# Reshaping a nanobody against a four helix bundle protein

The surface this nanobody covers is a stretch of helices on a four helix bundle protein, where aromatic side chains and small alanines lie among polar and charged neighbours. All structures and binding outcomes here are computer predictions, not measurements.

The target: MDEKYHEKLKRIMDEYVHLIYKLTKTFPKDELFGVVSQLRRAALSVILNYIEGYARLKNKININFLEISYGSLQESKYLVQFSFAEGYLLENDFRRADILASEIGAMLWATLNNKRSDT

The starting nanobody: QVQLVESGGGLVQAGGSLRLSCTASGRTSSIYEVAWFRQAPGKEREFLATVNWANGITYYMDSVKGRFTISRDKGKNTVYLQMDSLKPEDTAVYYCTALLIENLRKDYWGQGTQVTVSS

Modelled complex:
């Protein structure tokens, strides 16, 4: 059950980062080193820090990595909302990204809450 | 700092409805996201639904999708959970939680409200 939850969360994080890379390809060229760079970095940081935190399960999960993953998710979610407000994203693309980010955020929030209570 | 107070819990027959409220006070202008969790005796906390404070976008876990509705009223600093078609397995203590924009790693919790669904 814990492994099924973990595999789902990892899968949707991977889906999210691929979606972000796809969507940012059409952003204005003057954002290449602005919003595009920041959003891609934040989205990658979600899955990479999650993998690092989860890999320490037998030696106690390193909550700090999970907290960085969660913070990076919220950063990317803000940047998606910002990008929509600036007109870089179509409404359907924004909704797809925001829904995925919200699902990831909910699952990370639950994971952190239950891990904090175990300490 | 934000304080959260849940209300609206009680005893209800299966198939019935309840509306929970979560009223925030303190630094309510900083609220980023509000979620509902529940915890049945002897079980881990379960994430149910979340609403983004600014844009009102919601996300639901499959276990409650279609039966529960989360909403917010920014003017009253209140988040609601409308629970319809209640089942005995919905019996739990229900908690609202909030994240503030200045520290997305710190969640704030209410005291909880008991919901009991009789068969």
């Amino acid at each position: 059950m814990d492994e099924k939850y973990h595999e789902k969360l990892k899968r949707i994080m991977d889906e999210y980062v691929h979606l972000i890379y796809k969507l940012t390809k059409t952003f204005p060229k003057d954002e290449l080193f602005g919003v595009v760079s920041q959003l891609r970095r934040a989205a990658l940081s979600v899955i990479l820090n999650y993998i690092e935190g989860y890999a320490r399960l037998k030696n106690k999960i390193n909550i700090n990595f999970l907290e960085i993953s969660y913070g990076s998710l919220q950063e990317s979610k803000y940047l998606v909302q910002f990008s929509f407000a600036e007109g870089y994203l179509l409404e359907n693309d924004f909704r797809r990204a925001d829904i995925l980010a919200s699902e990831i955020g909910a699952m990370l929030w639950a994971t952190l809450n239950n891990k904090r209570s175990d300490t | 700092q934000v304080q959260l107070v849940e209300s609206g819990g009680g005893l209800v027959q299966a198939g019935g409805s309840l509306r929970l409220s979560c009223t925030a006070s303190g630094r309510t202008s900083s609220i980023y996201e509000v979620a509902w969790f529940r915890q049945a005796p002897g079980k881990e906390r379960e994430f149910l639904a979340t609403v983004n404070w600014a844009n009102g976008i919601t996300y639901y876990m499959d276990s409650v999708k279609g039966r529960f509705t989360i909403s917010r009223d920014k003017g009253k600093n209140t988040v609601y959970l409308q629970m319809d078609s209640l089942k005995p397995e919905d019996t739990a203590v229900y908690y609202c939680t909030a994240l503030l924009i200045e520290n997305l790693r710190k969640d704030y919790w209410g005291q909880g409200t008991q919901v009991t669904v009789s068969s």

Numbering runs sequentially along each chain, not by an antibody scheme. Each mutant is compared with the parent sequence, the best design so far. Substitutions are always in the binder, whose three binding loops are CDR1, CDR2 and CDR3.

## N52E and L99I

What's the predicted binding outcome of N to E at position 52 and L to I at position 99? A reduction.

In the parent sequence, CDR2's N52 only grazes the target, while CDR3's L99 rests against target Y70 and W109. The mutant has no reliable modelled pose, so the cause is unclear.

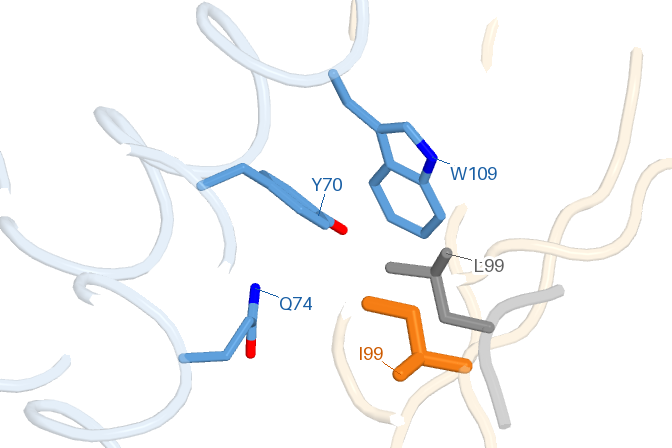
L to I at position 99, with the old side chain gray, the new one orange, and target Y70, Q74 and W109 blue. In every panel, a dashed line is a polar contact in that particular model; the text goes by what most predictions agree on, which may be fewer bonds.

## T50V, L104Y and D107N

Do T to V at position 50, L to Y at position 104 and D to N at position 107 improve predicted binding? No, they're a large step backward.

T50 brushes target W109, and L104 lies against target Q74. CDR3's D107 hydrogen-bonds to target W109 and N113 and forms a salt bridge with R116. Neutral asparagine cannot keep that bridge, a plausible cost, though the mutant's placement is uncertain.

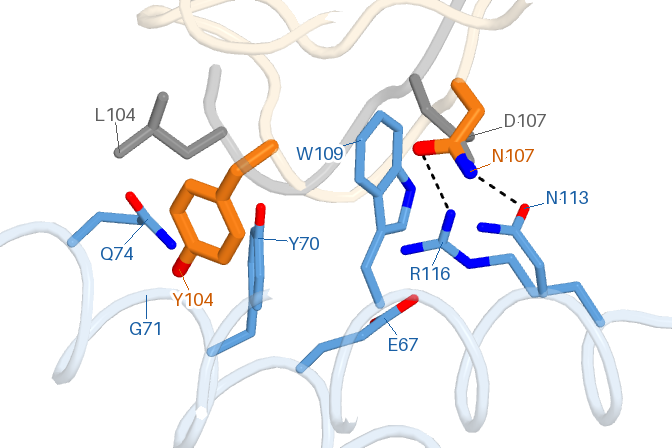
D to N at position 107 and L to Y at position 104, near target Q74, W109, N113 and R116.

## Y32F and T97V

How do Y to F at position 32 and T to V at position 97 stack up against the parent sequence? Roughly level in predicted binding, so neither is kept.

Without its hydroxyl, CDR1's residue 32 loses a hydrogen bond to target Q74, apparently a dispensable one. In CDR3, valine meets target W109 as the similarly shaped threonine does.

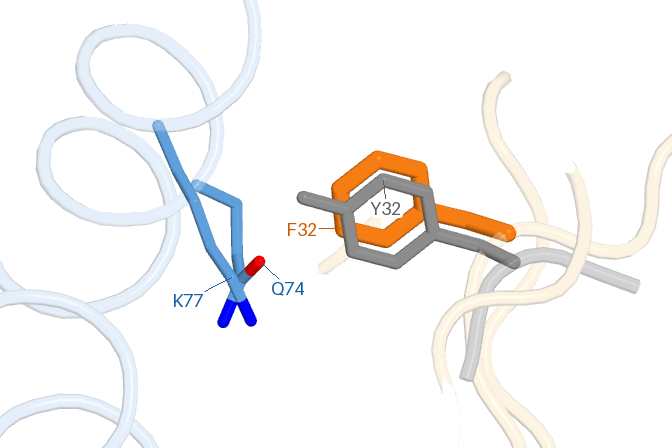
Y to F at position 32, beside target Q74 and K77.

## Y59R and D107W

What's the computed effect of Y to R at position 59 and D to W at position 107? Weaker binding.

CDR2's Y59 covers target S102, E103 and A106, hydrogen-bonding to E103. Losing either that ring or D107's charge could hurt, but no dependable pose shows what replaces them.

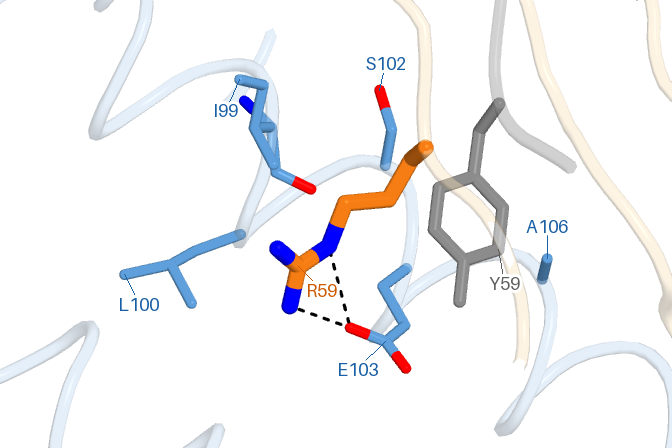
Y to R at position 59, near target S102, E103 and A106.

## Y32T and T97I

Are Y to T at position 32 and T to I at position 97 an improvement? No, predicted binding falls.

Threonine may be too short to reach target Q74 as Y32 does, and isoleucine may crowd target W109. Without a trustworthy pose, both remain guesses.

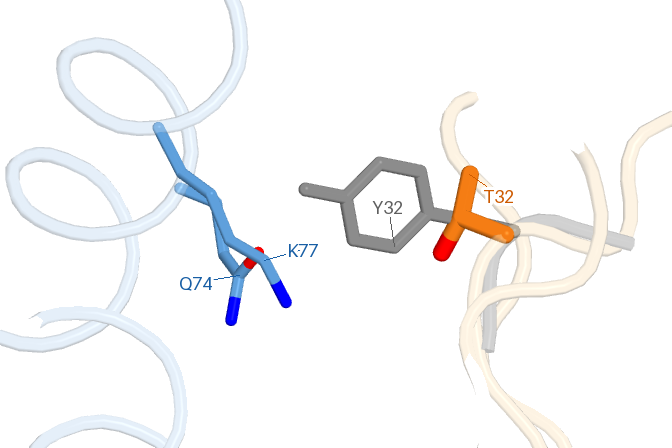
Y to T at position 32, laid onto the parent's pose beside target Q74 and K77.

## A35M and L104N

Where do A to M at position 35 and L to N at position 104 leave predicted binding? Far behind the parent sequence.

CDR1's tiny A35 sits against target W109, where methionine may not fit. Asparagine also removes the nonpolar surface that L104 offers target Q74. The mutant cannot be placed reliably.

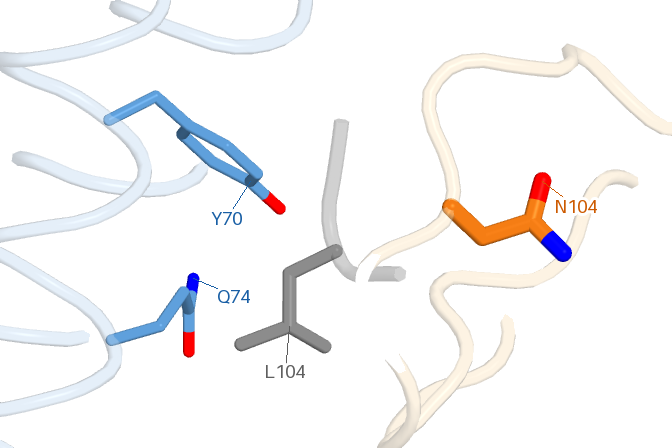
L to N at position 104, laid onto the parent's pose near target Y70 and Q74.

## Y59F, T97Q and D107E

What comes of Y to F at position 59, T to Q at position 97 and D to E at position 107? A large drop in predicted binding.

Phenylalanine lacks the hydroxyl for bonding to target E103, and the other substitutions lengthen side chains beside target W109. Charge is preserved, so geometry may matter, though the pose is unresolved.

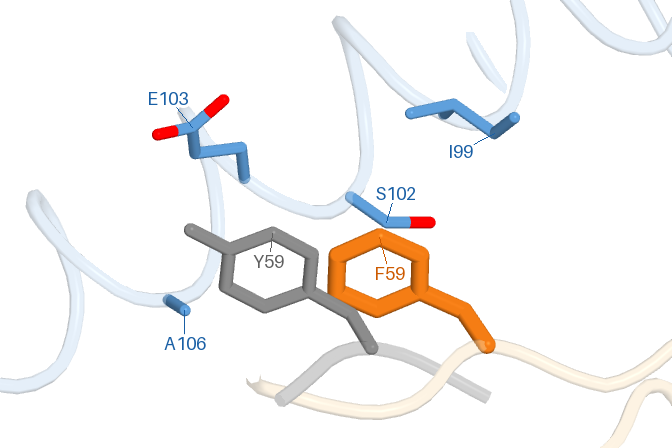
Y to F at position 59, near target S102, E103 and A106.

## Y59N, A98V and R105Y

Do Y to N at position 59, A to V at position 98 and R to Y at position 105 beat the parent sequence? No, predicted binding is on par, and the parent stays.

The binder shifts. Its N59 hydrogen-bonds to target D98 and the R95 backbone, while its V98 makes no lasting contact. Its Y105 still meets target E67 but lacks arginine's backbone hydrogen bond to target R116. Binder A35 and F37 leave target W109, so gains and losses may cancel.

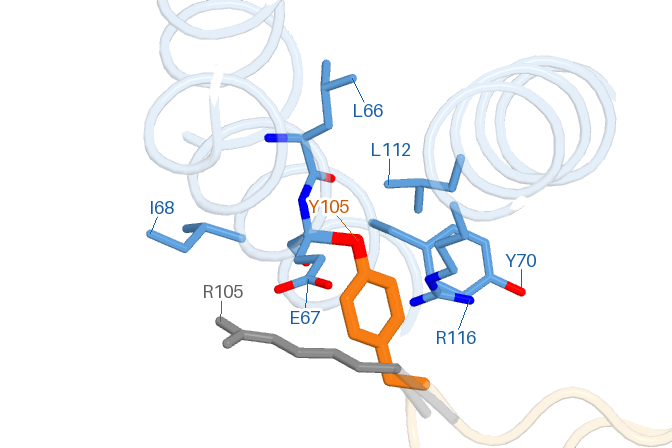
R to Y at position 105, near target E67, I68 and R116.

## Y32R and L99N

How do Y to R at position 32 and L to N at position 99 compare with the parent sequence? Far ahead in predicted binding, and both are carried forward.

Binder R32 preserves the hydrogen bond to target Q74. N99 stays against target W109 and adds a hydrogen bond to target Y70, which leucine's side chain cannot make. As the binder shifts, its E33 trades a salt bridge with target K77 for another bond to Y70 and contact with W109. Polar partners for Y70 may explain the gain, though neither substitution is tested alone.

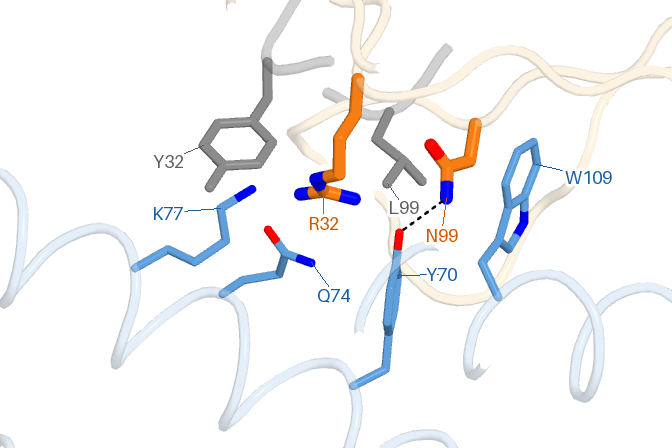
L to N at position 99 and Y to R at position 32, with target Y70, Q74 and W109.

## E33N, V34A and A54V

What's the outcome of E to N at position 33, V to A at position 34 and A to V at position 54? A large reduction in predicted binding.

Their own contacts don't explain it: N33 still engages target Y70 and W109, and the other two stay peripheral. However, binder R32 now lies near target K77, and these positive charges may repel without E33 to offset them.

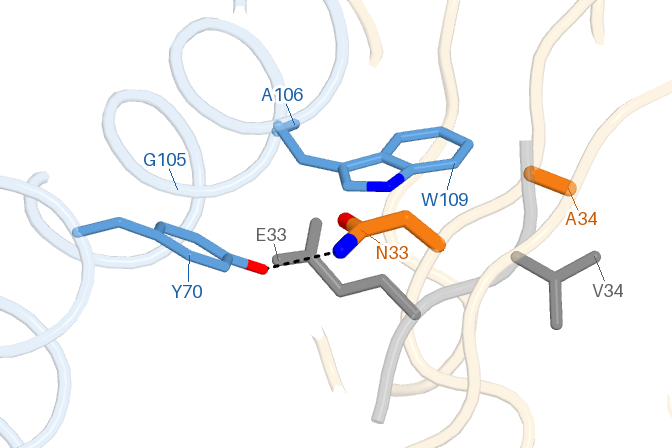
E to N at position 33 and V to A at position 34, near target Y70 and W109.

## A98I and N99V

Do A to I at position 98 and N to V at position 99 help? No, predicted binding falls sharply.

A98 hardly reaches the target, whereas N99 makes a hydrogen bond to target Y70 that valine cannot replace. That loss is a reasonable suspect, although no clear pose emerges.

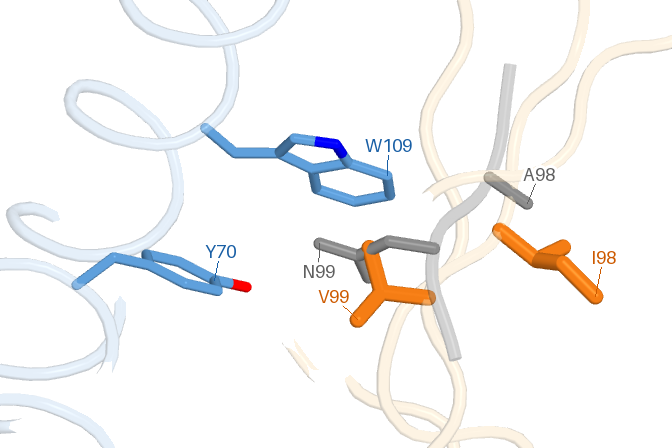
N to V at position 99 and A to I at position 98, with target Y70 and W109.

## E33I, T50W and T97L

How do E to I at position 33, T to W at position 50 and T to L at position 97 stack up? Far behind in modelled binding.

All three parent residues touch target W109, with E33 also bonding to target Y70 and T97 to target N113. Greasier replacements probably sacrifice those bonds and add crowding, but their placement is uncertain.

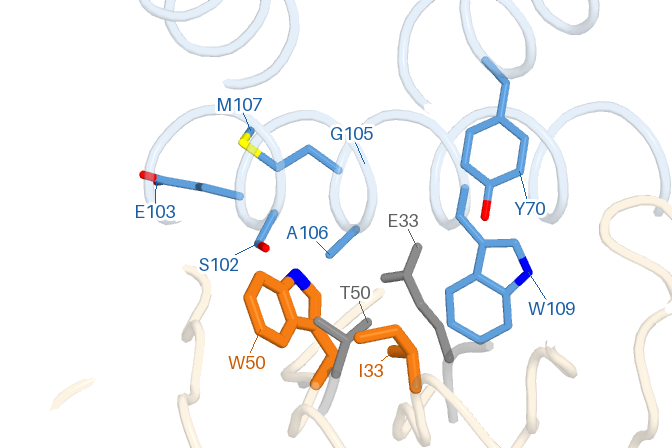
T to W at position 50 and E to I at position 33, near target Y70, A106 and W109.

## E33N, N99L and D107S

What follows from E to N at position 33, N to L at position 99 and D to S at position 107? Much weaker predicted binding.

No convincing pose is available. Chemically, leucine gives up the hydrogen bond to target Y70, serine gives up the salt bridge to target R116, and binder R32 again lacks E33's countercharge.

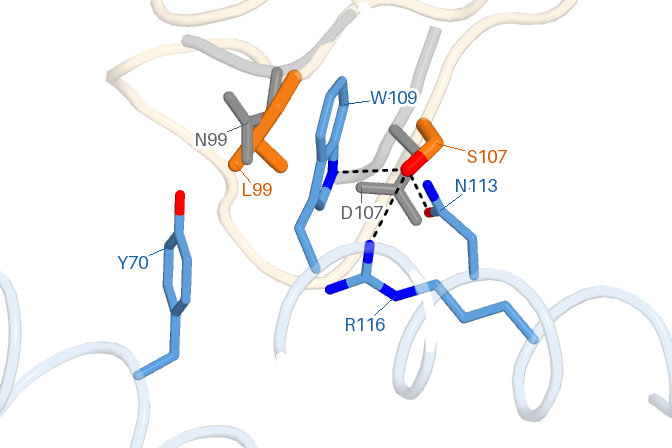
D to S at position 107 and N to L at position 99, with target Y70, W109 and R116.

## R32L and T50F

Are R to L at position 32 and T to F at position 50 an advance? No, they're a predicted step backward.

Leucine loses the hydrogen bond to target Q74. Phenylalanine keeps threonine's contacts with target A106 and W109, but binder Y59 leaves target E103 and A106 for Y5. Extra bulk in CDR2 may be unhelpful, though the contacts don't settle it.

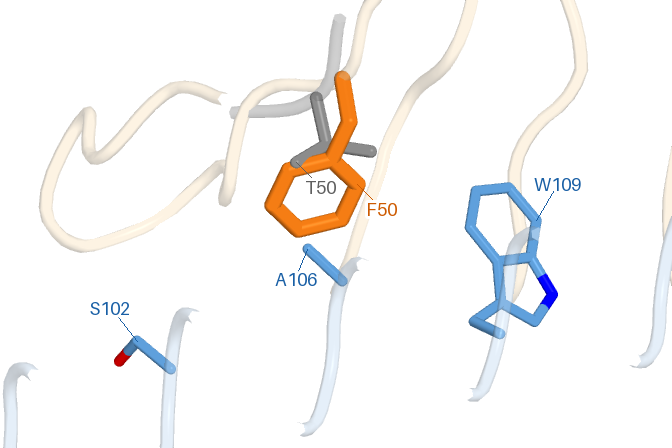
T to F at position 50, with target S102, A106 and W109.

## T50W and R105D

How do T to W at position 50 and R to D at position 105 fare? They trail the parent sequence in predicted binding.

Tryptophan adds contact with target S102. Aspartate gives up R105's salt bridge and puts a negative charge near the likewise negative target E67, which may outweigh any added packing.

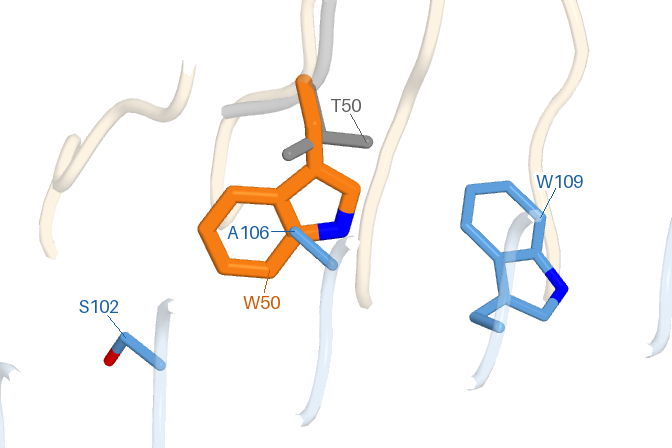
T to W at position 50, with target S102, A106 and W109.

## V34A and N99I

What's the result of V to A at position 34 and N to I at position 99? A steep predicted loss of binding.

V34 only skims target W109. The mutant's pose is uncertain, but another nonpolar residue at position 99 again suggests that the bond to target Y70 matters.

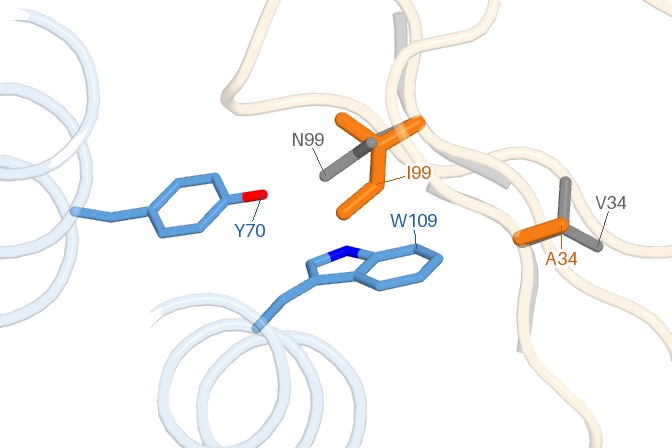
N to I at position 99 and V to A at position 34, laid onto the parent's pose near target Y70 and W109.

## E33N, A35W and T97I

Do E to N at position 33, A to W at position 35 and T to I at position 97 improve things? No, computed binding is far worse.

Tryptophan may collide with target W109 where alanine fits, and isoleucine cannot reproduce T97's hydrogen bond to target N113. There is no firm pose to confirm either idea.

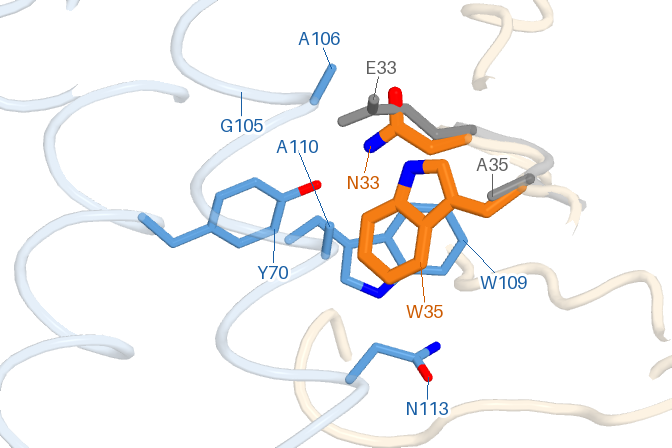
E to N at position 33 and A to W at position 35, laid onto the parent's pose near target Y70, W109 and N113.

## A35K and N99M

Where do A to K at position 35 and N to M at position 99 stand? Far behind the parent sequence in predicted binding.

Both parent residues touch target W109. Lysine may force length and charge into a tight space, while methionine probably forfeits the bond to target Y70. The pose is again unreliable.

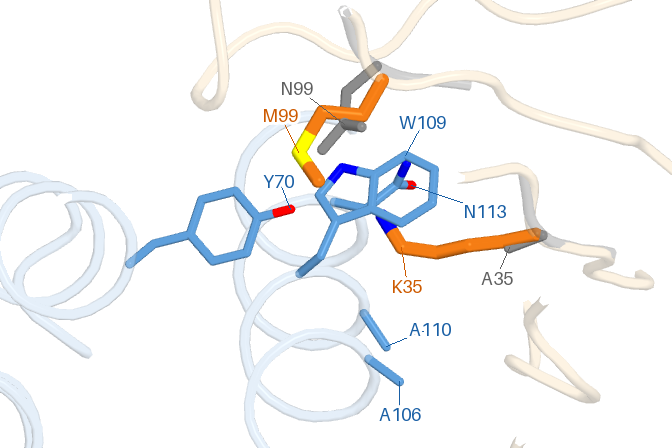
N to M at position 99 and A to K at position 35, near target Y70 and W109.

## R32I, E33N and N52E

What's the binding outcome of R to I at position 32, E to N at position 33 and N to E at position 52? A predicted improvement, and all three are kept.

Binder I32 loses the bond to target Q74, while N33 retains the contacts with target Y70 and W109. Residue 52 goes from grazing target K77 to resting on target S102, and binder Y59 moves onto target Y5 and K8. Every earlier N33 mutant keeps R32 and fares badly, so removing both charges together may help, though no substitution is isolated.

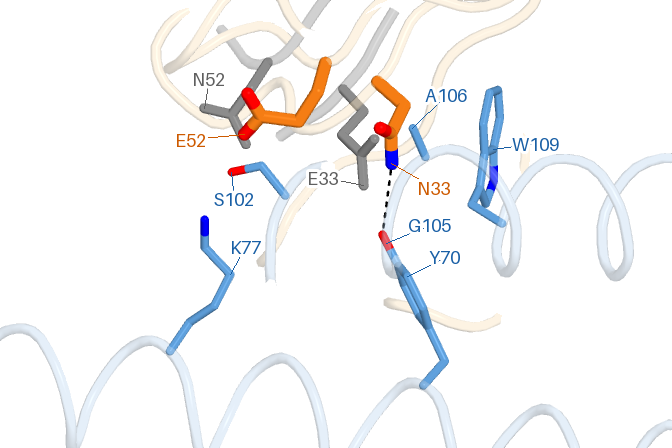
E to N at position 33 and N to E at position 52, with target Y70, K77, S102 and W109.

## The resulting design

This last mutant is the best overall, with predicted binding far ahead of the start. Its new residues are I32, N33, E52 and N99.

The final sequence: QVQLVESGGGLVQAGGSLRLSCTASGRTSSIINVAWFRQAPGKEREFLATVEWANGITYYMDSVKGRFTISRDKGKNTVYLQMDSLKPEDTAVYYCTANLIENLRKDYWGQGTQVTVSS

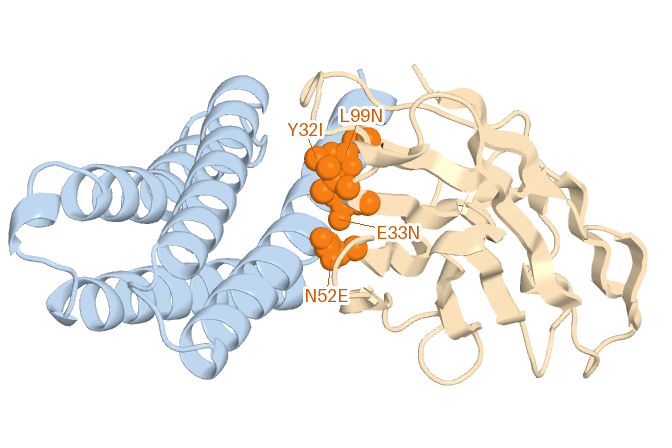
The final complex, with the target pale blue, the binder pale orange and side chains that differ from the start as orange spheres.

## What this target wants

The predictions favor compact side chains around target W109, with polar groups reaching its neighbours. Binder N33 and N99 hydrogen-bond to target Y70, binder T97 bonds to target N113, and binder A35 stays small. Two CDR3 salt bridges complete the arrangement: D107 to target R116 and R105 to target E67. In CDR2, T50, E52, I57 and Y59 provide further packing.

Because substitutions always come in groups, rules for single positions are inferences. Still, the predictions favor avoiding nonpolar residues at position 99, bulk at positions 35 and 50, a negative charge at 105 and replacements for D107. Position 32 looks more flexible, although arginine there seems to need an acidic neighbour at 33.